# Variants of a minibinder against a DnaD N-terminal domain-containing protein

The starting design is a 70-residue minibinder that sets two helices against its target, a DnaD N-terminal domain-containing protein from Mycoplasma.

Target sequence: MIEKLLENGLLSKKKLLLEHYKKIELTDSQVLIILIIMHINDQTKKMTTPSLLARYMNLSADEIENELQMLVEKDLIEIKPRYIDFAKLFKKIALISWELHNIQTNKDFFDQLENKLSSKLNDNQKIELSKLINQSVIKNQVLELADELKPANFDNLIQTLYQELNLNNQTINHLSQFDWLDD

Starting binder sequence: PSPRERRALLQARRDLLFLLFQVYDLQSAVMGRLKASGELSEAEREAVDQRFFDVFDAIYDAIMAVEALL

Computed backbone of the complex, before any changes:
């Protein structure tokens, strides 16, 4: 799914980067460096270097090199002999974008659940619930459980759901092994 | 590797990446001067340029060797 969306050009890499870079802890300087490299790479086959990038930015070549070194240390880019490889970065961003889209698709469910719990859920809590719902748990059962819980909070809800799933379906843990963001 | 050894390996990778970026800048400068001089054929300039790519490959191989120890 995510790979097909990227291949068909339904999602702009630049748009995804600008929308999500804070979630992967990129600084504003790092985002600008990535965007400039992507732009220059469309124009030429020459390796984009810190010295070349310094012509486009208020950062020095030394500062830009340090930012690139930090991106390598974060395992977000690879410096290949002839290009800078962003595949790891965009896999991470695409997964985040897809998970947030799923939260929005389930907005009515989450609105109802937040009302029953008398609290707002953060994105990580919504992602965790969405994974359970996509695999085996029915939305109405979650809403009914929220009405019955004492105390009615996310921690009690999620613990109870895992207990019920552990009793009813042993394959859920196998499917969760493909979640790139939790590891 | 031990924490001390890991820090040394990470510093080695930083040094090798710095070197790689310096050689890219050198390639750009040398190839620009050779093209501007007009004394070499296109094939002769490409042969020089290929030697630069051989250097990039060697530095990259060293980086991979360091990363394999992390």
């Amino acid at each position: 799914m995510i790979e097909k969306l990227l291949e068909n050009g339904l999602l702009s890499k630049k748009k995804l980067l600008l929308e999500h870079y804070k979630k992967i802890e990129l600084t504003d300087s790092q985002v600008l460096i990535i965007l400039i490299i992507m732009h220059i790479n469309d124009q030429t086959k020459k390796m984009t270097t810190p010295s070349l990038l310094a012509r486009y930015m208020n950062l020095s070549a030394d500062e830009i090199e340090n930012e690139l070194q930090m991106l390598v240390e974060k395992d977000l880019i690879e410096i290949k002999p002839r290009y800078i490889d962003f595949a790891k970065l965009f896999k991470k961003i695409a997964l985040i974008s897809w998970e947030l889209h799923n939260i929005q698709t389930n907005k009515d469910f989450f609105d109802q659940l937040e009302n029953k719990l008398s609290s707002k859920l953060n994105d990580n809590q919504k992602i965790e619930l969405s994974k359970l719902i996509n695999q085996s748990v029915i939305k109405n059962q979650v809403l009914e459980l929220a009405d019955e819980l004492k105390p009615a909070n996310f921690d009690n809800l999620i613990q109870t759901l895992y207990q019920e799933l552990n009793l009813n379906n042993q394959t859920i843990n196998h499917l969760s092994q493909f979640d790139w963001l939790d590891d | 590797p031990s924490p001390r050894e890991r820090r040394a390996l990470l510093q080695a990778r930083r040094d090798l990446l710095f070197l790689l970026f310096q050689v890219y800048d050198l390639q750009s400068a040398v190839m620009g001067r050779l093209k501007a001089s007009g004394e070499l054929s296109e094939a002769e300039r490409e042969a020089v340029d290929q030697r630069f790519f051989d250097v990039f490959d060697a530095i990259y191989d060293a980086i991979m060797a360091v990363e394999a120890l992390l």

On binder helix 1, Arg14 forms a salt bridge with target Glu73, Leu17 and Phe21 lie against a largely nonpolar patch around target Ile79, and Phe18 touches target Glu65. Further along, Tyr24 and Asp25 hydrogen-bond to the target. From helix 2, Phe53 and Tyr60 meet the target stretch from Lys80 to Arg82. All complexes here are modeled and all binding outcomes predicted, not measured.

Each variant is built on the best design so far, called the reference. Residues belong to the binder unless assigned to the target.

## 1. Phe18Arg

With the starting design as the baseline, Phe18Arg raises predicted affinity and is carried forward. Both side chains rest against target Glu65, but arginine brings a positive charge that probably suits this acidic neighbor better. Arg13 also gains contact with target Val72.

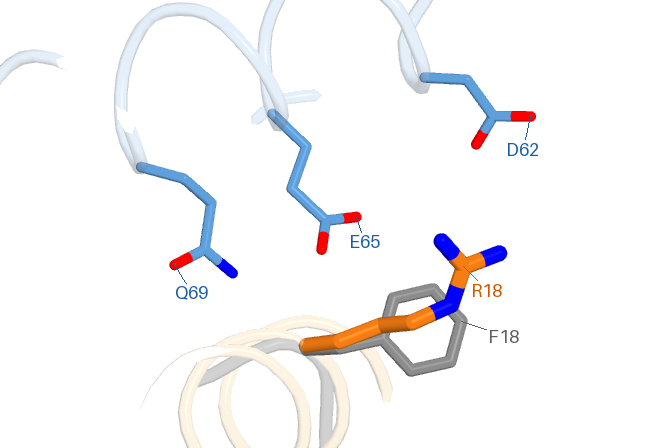
Phe18Arg, with the old side chain in gray, the new one in orange, and target Asp62, Glu65 and Gln69 in blue. Here and below, any dashes link polar atoms that lie close in one sampled model; the text follows the consensus of the predictions, so the two can differ.

## 2. Phe21Val

The Phe21Val change greatly decreases the binder's predicted affinity. Phe21 nestles among target Pro50, Glu65, Leu68 and Ile79, whereas the valine variant has no reliable modeled placement. Valine is also hydrophobic but is probably too short to fill this site.

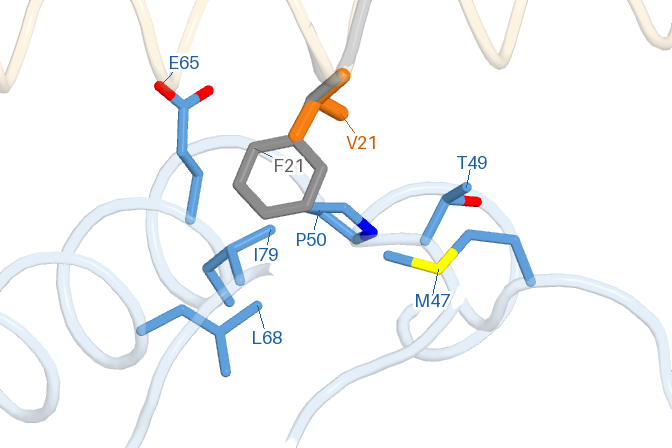
Phe21Val laid onto the reference pose, with target Pro50, Glu65, Leu68 and Ile79.

## 3. Asp25Gln + Tyr60Phe

If the binder undergoes Asp25Gln + Tyr60Phe, its complex is expected to form far less readily. In the reference, Asp25 hydrogen-bonds to target Ser51, and Tyr60 lies against target Lys80 and Pro81. The variant cannot be placed with confidence. Losing the carboxylate, the ring hydroxyl or both could be responsible.

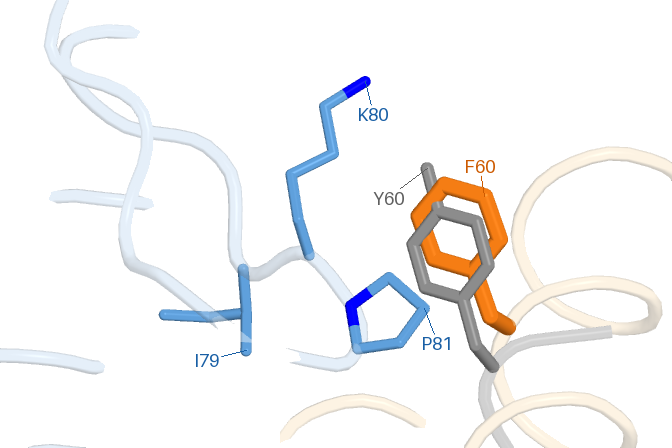
Tyr60Phe with target Ile79, Lys80 and Pro81.

## 4. Gly32Ala

With Gly32Ala in place, the binder is predicted to roughly match the reference, which stays unchanged. Neither residue makes a consistent target contact. Alanine generally favors a helix more than glycine does, but no benefit is evident here.

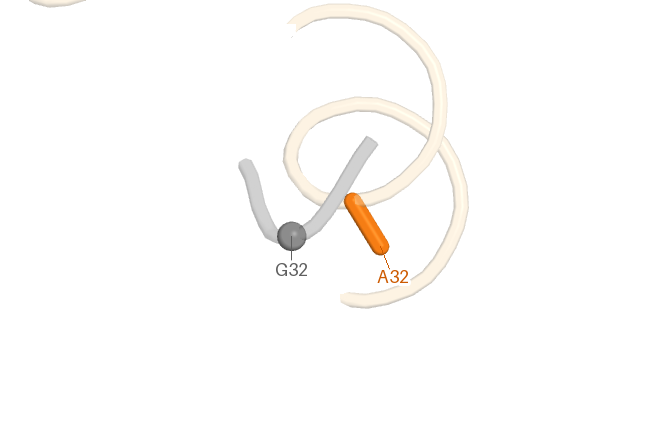
Gly32Ala, with no target residue close enough to be drawn.

## 5. Arg18Tyr + Asp57Gln

The Arg18Tyr + Asp57Gln variant is predicted to bind worse and is dropped. Tyr18 still touches target Glu65 but lacks a complementary charge. Asp57 forms a salt bridge with target Arg82, whereas Gln57 only grazes target Pro81. Either lost charge may contribute, and a new contact between Leu20 and target Ile79 does not compensate.

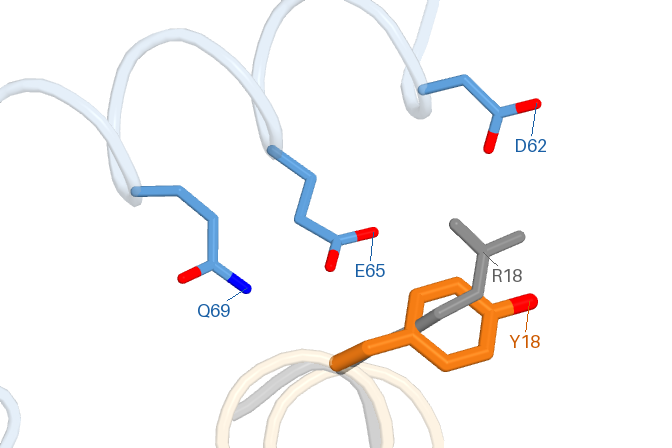
Arg18Tyr with target Asp62, Glu65 and Gln69.

## 6. Arg14Ser + Phe21His

Predicted binding after Arg14Ser + Phe21His is far worse than that of the reference. Arg14 hydrogen-bonds to target Asn66 and pairs with target Glu73, while Phe21 covers the nonpolar patch. The variant yields no dependable complex. Serine probably lacks the reach, and histidine may be too polar, but their effects cannot be separated.

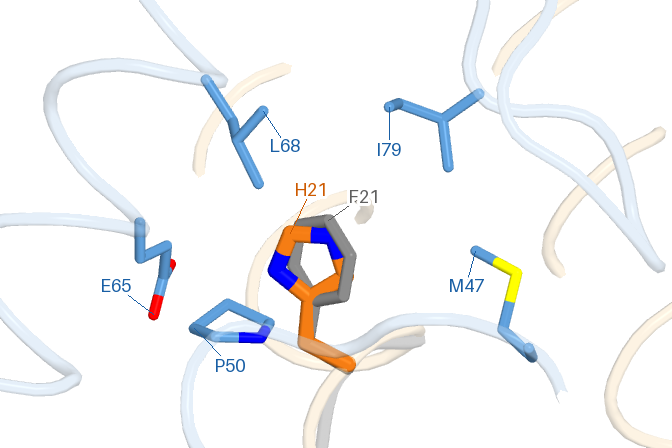
Phe21His laid onto the reference pose, with target Pro50, Glu65, Leu68 and Ile79.

## 7. Arg13Ala

Relative to the reference, Arg13Ala sharply lowers predicted affinity. Arg13 leans on target Val72, and with alanine the binder's position becomes uncertain. The long side chain may help cover the edge of the nonpolar patch, although this contact alone hardly explains so large an effect.

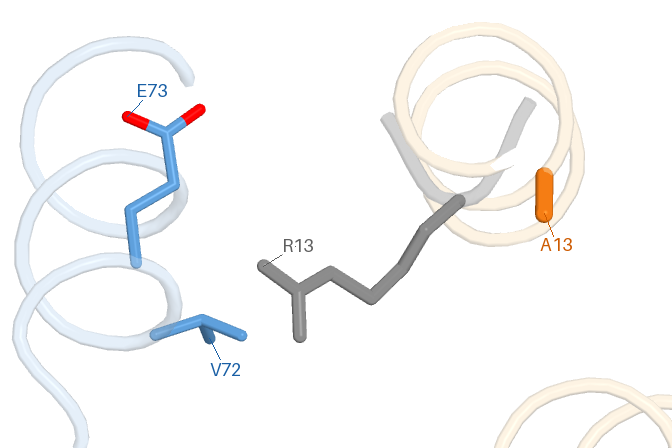
Arg13Ala laid onto the reference pose, with target Val72 and Glu73.

## 8. Phe56Trp

Within the binder, Phe56Trp decreases computed affinity. Phe56, on helix 2, touches target Pro81, and tryptophan additionally reaches target Met47 and Arg82. The wider contact does not explain the decline, though the larger ring may fit awkwardly between these target loops.

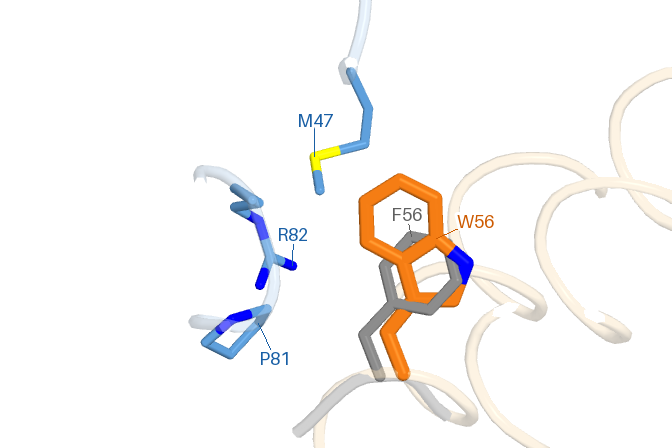
Phe56Trp with target Met47, Pro81 and Arg82.

## 9. Leu17Ile + Phe56Ile

After Leu17Ile + Phe56Ile, the complex is expected to form more readily, and both edits enter the reference. Ile17 keeps leucine's contacts with target Gln69, Val72 and Ile79, and Ile56 stays against target Pro81. Meanwhile, Phe21 trades contact with target Glu65 for target Thr49. The β-branched side chains may fit the same surfaces more snugly, but neither edit can be credited alone.

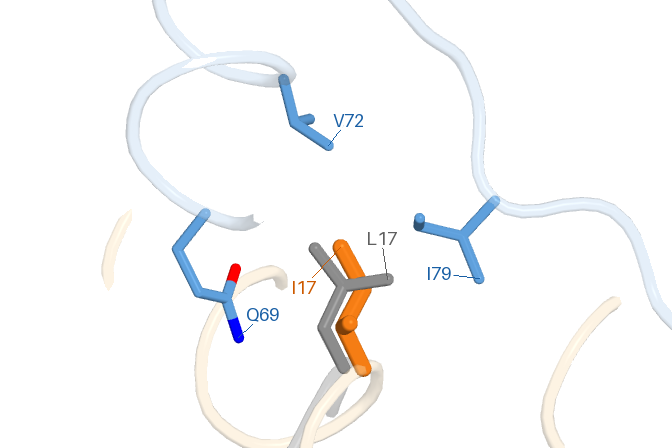
Leu17Ile with target Gln69, Val72 and Ile79.

## 10. Phe53Tyr

Carrying Phe53Tyr, the binder appears to match the reference in predicted binding, so Phe53 stays. Either ring lies against target Arg82, which suggests that the added hydroxyl contributes little.

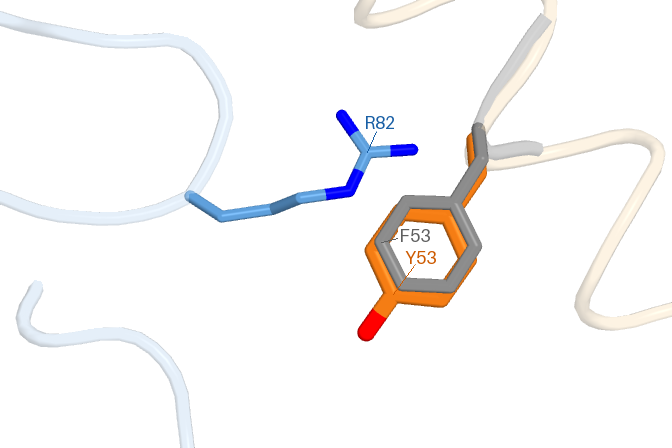
Phe53Tyr with target Arg82.

## 11. Arg18Phe

The Arg18Phe variant has weaker predicted binding and is set aside. In the current reference, Arg18 both touches target Glu65 and forms a salt bridge with it. Phenylalanine keeps the contact without the bridge, and a new hydrogen bond from Tyr24 to the backbone of target Arg82 does not make up the difference. This reversal of variant 1 supports a preference for positive charge here.

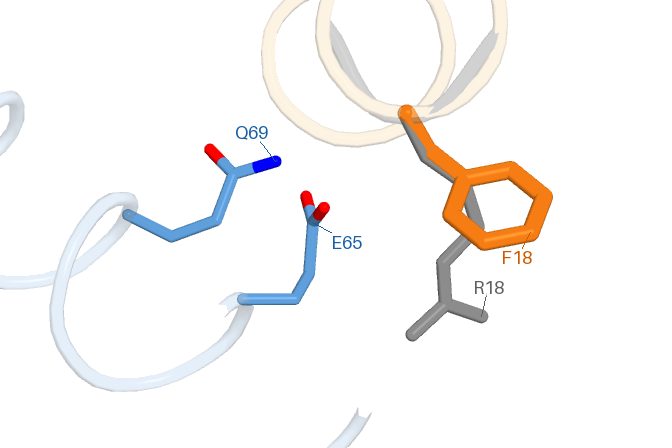
Arg18Phe with target Glu65 and Gln69.

## 12. Arg14Ala + Arg18Leu

Computed binding after Arg14Ala + Arg18Leu falls far below that of the reference. Ala14 retains a backbone hydrogen bond with target Gln69 but loses the packing against it, the hydrogen bond to target Asn66 and the salt bridge to target Glu73. Leu18 touches target Glu65 without a salt bridge, and Phe21 regains contact with that glutamate. Removing both charge pairs plausibly underlies the large drop.

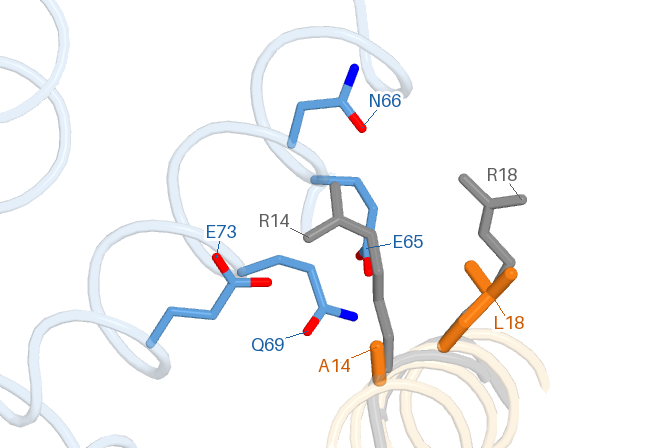
Arg14Ala + Arg18Leu with target Glu65, Asn66, Gln69 and Glu73.

## 13. Arg14Glu

Against the reference, Arg14Glu lowers predicted affinity. Glutamate preserves the packing and backbone hydrogen bond with target Gln69 but loses the links to target Asn66 and Glu73, and it may repel the latter. Tyr24 again gains a hydrogen bond to the backbone of target Arg82 without offsetting the loss.

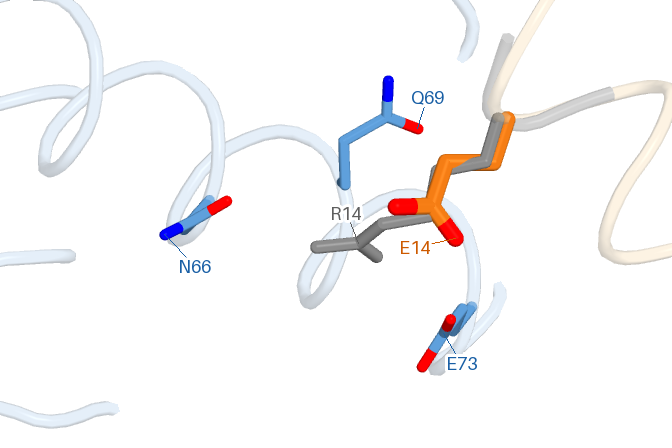
Arg14Glu with target Asn66, Gln69 and Glu73.

## 14. Tyr24His

With Tyr24His in place, the binder is predicted to outbind the reference and replaces it. Tyr24 rests on target Met47 and Thr49. Histidine keeps the former contact and hydrogen-bonds to the backbone of target Pro81. Its smaller ring may position a donor well for this loop.

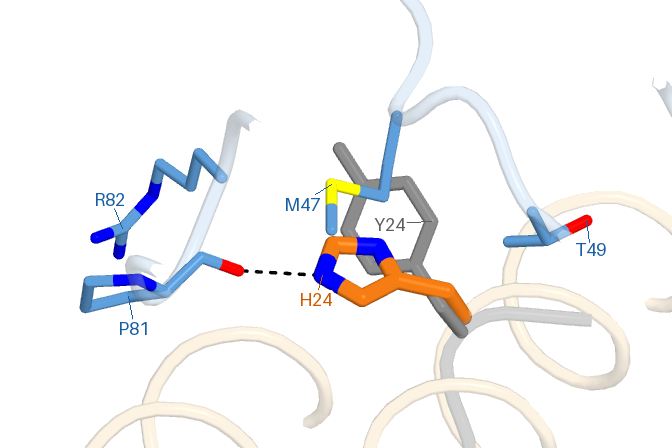
Tyr24His with target Met47, Thr49, Pro81 and Arg82.

## 15. Ile17Ser

The Ile17Ser variant is expected to bind worse and is not kept. Ile17 sits against target Gln69, Val72 and Ile79, whereas serine merely brushes target Gln69 and Ile79. Arg13 also loses contact with target Val72. A small polar side chain probably leaves this patch poorly covered.

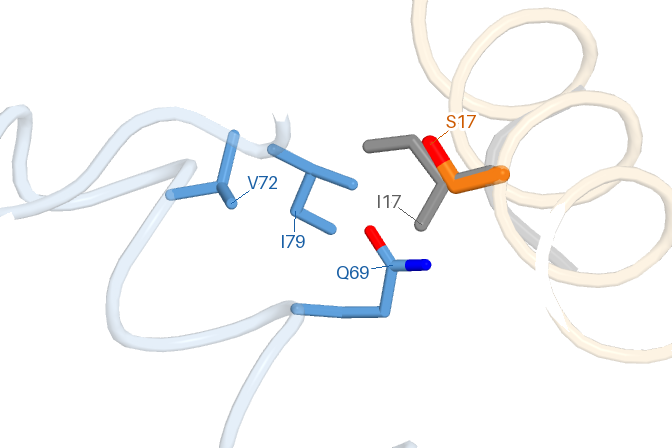
Ile17Ser with target Gln69, Val72 and Ile79.

## The final design and the target's preferences

The best design is variant 14, which carries Leu17Ile + Phe18Arg + Tyr24His + Phe56Ile. It is predicted to bind far better than the starting design, and its interface is modeled with confidence.

Final binder sequence: PSPRERRALLQARRDLIRLLFQVHDLQSAVMGRLKASGELSEAEREAVDQRFFDVIDAIYDAIMAVEALL

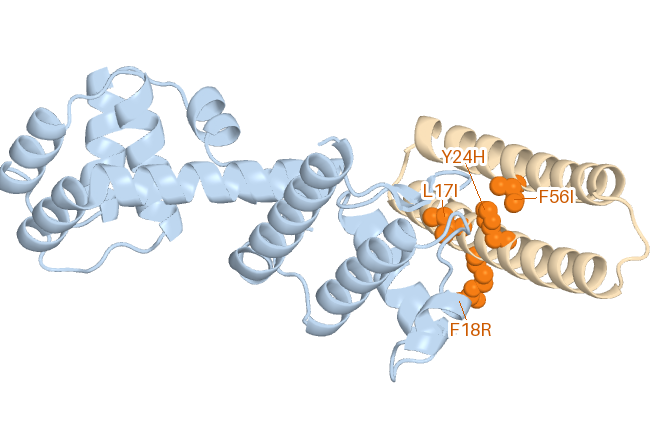
The final complex, with the target in pale blue, the binder in pale orange and side chains that differ from the start as orange spheres.

The predictions favor a hydrophobic center on helix 1, with an aliphatic residue at position 17 and phenylalanine at 21 covering target Leu68, Val72 and Ile79. Around it, they favor arginines at 14 and 18 to pair with target Glu73 and Glu65, and another at 13 beside target Val72. Histidine at 24 suits the backbone of target Pro81, and Asp25 hydrogen-bonds to target Thr49 and Ser51.

On helix 2, phenylalanine and tyrosine serve about equally at 53, and isoleucine at 56 is favored together with Ile17. Asp57 pairs with target Arg82, and Tyr60 covers target Lys80 and Pro81. Keeping Asp25, Asp57 and Tyr60 is prudent, although none is varied alone. The predictions argue against small side chains at 13, 17 or 21, loss of positive charge at 14 or 18, and tryptophan at 56.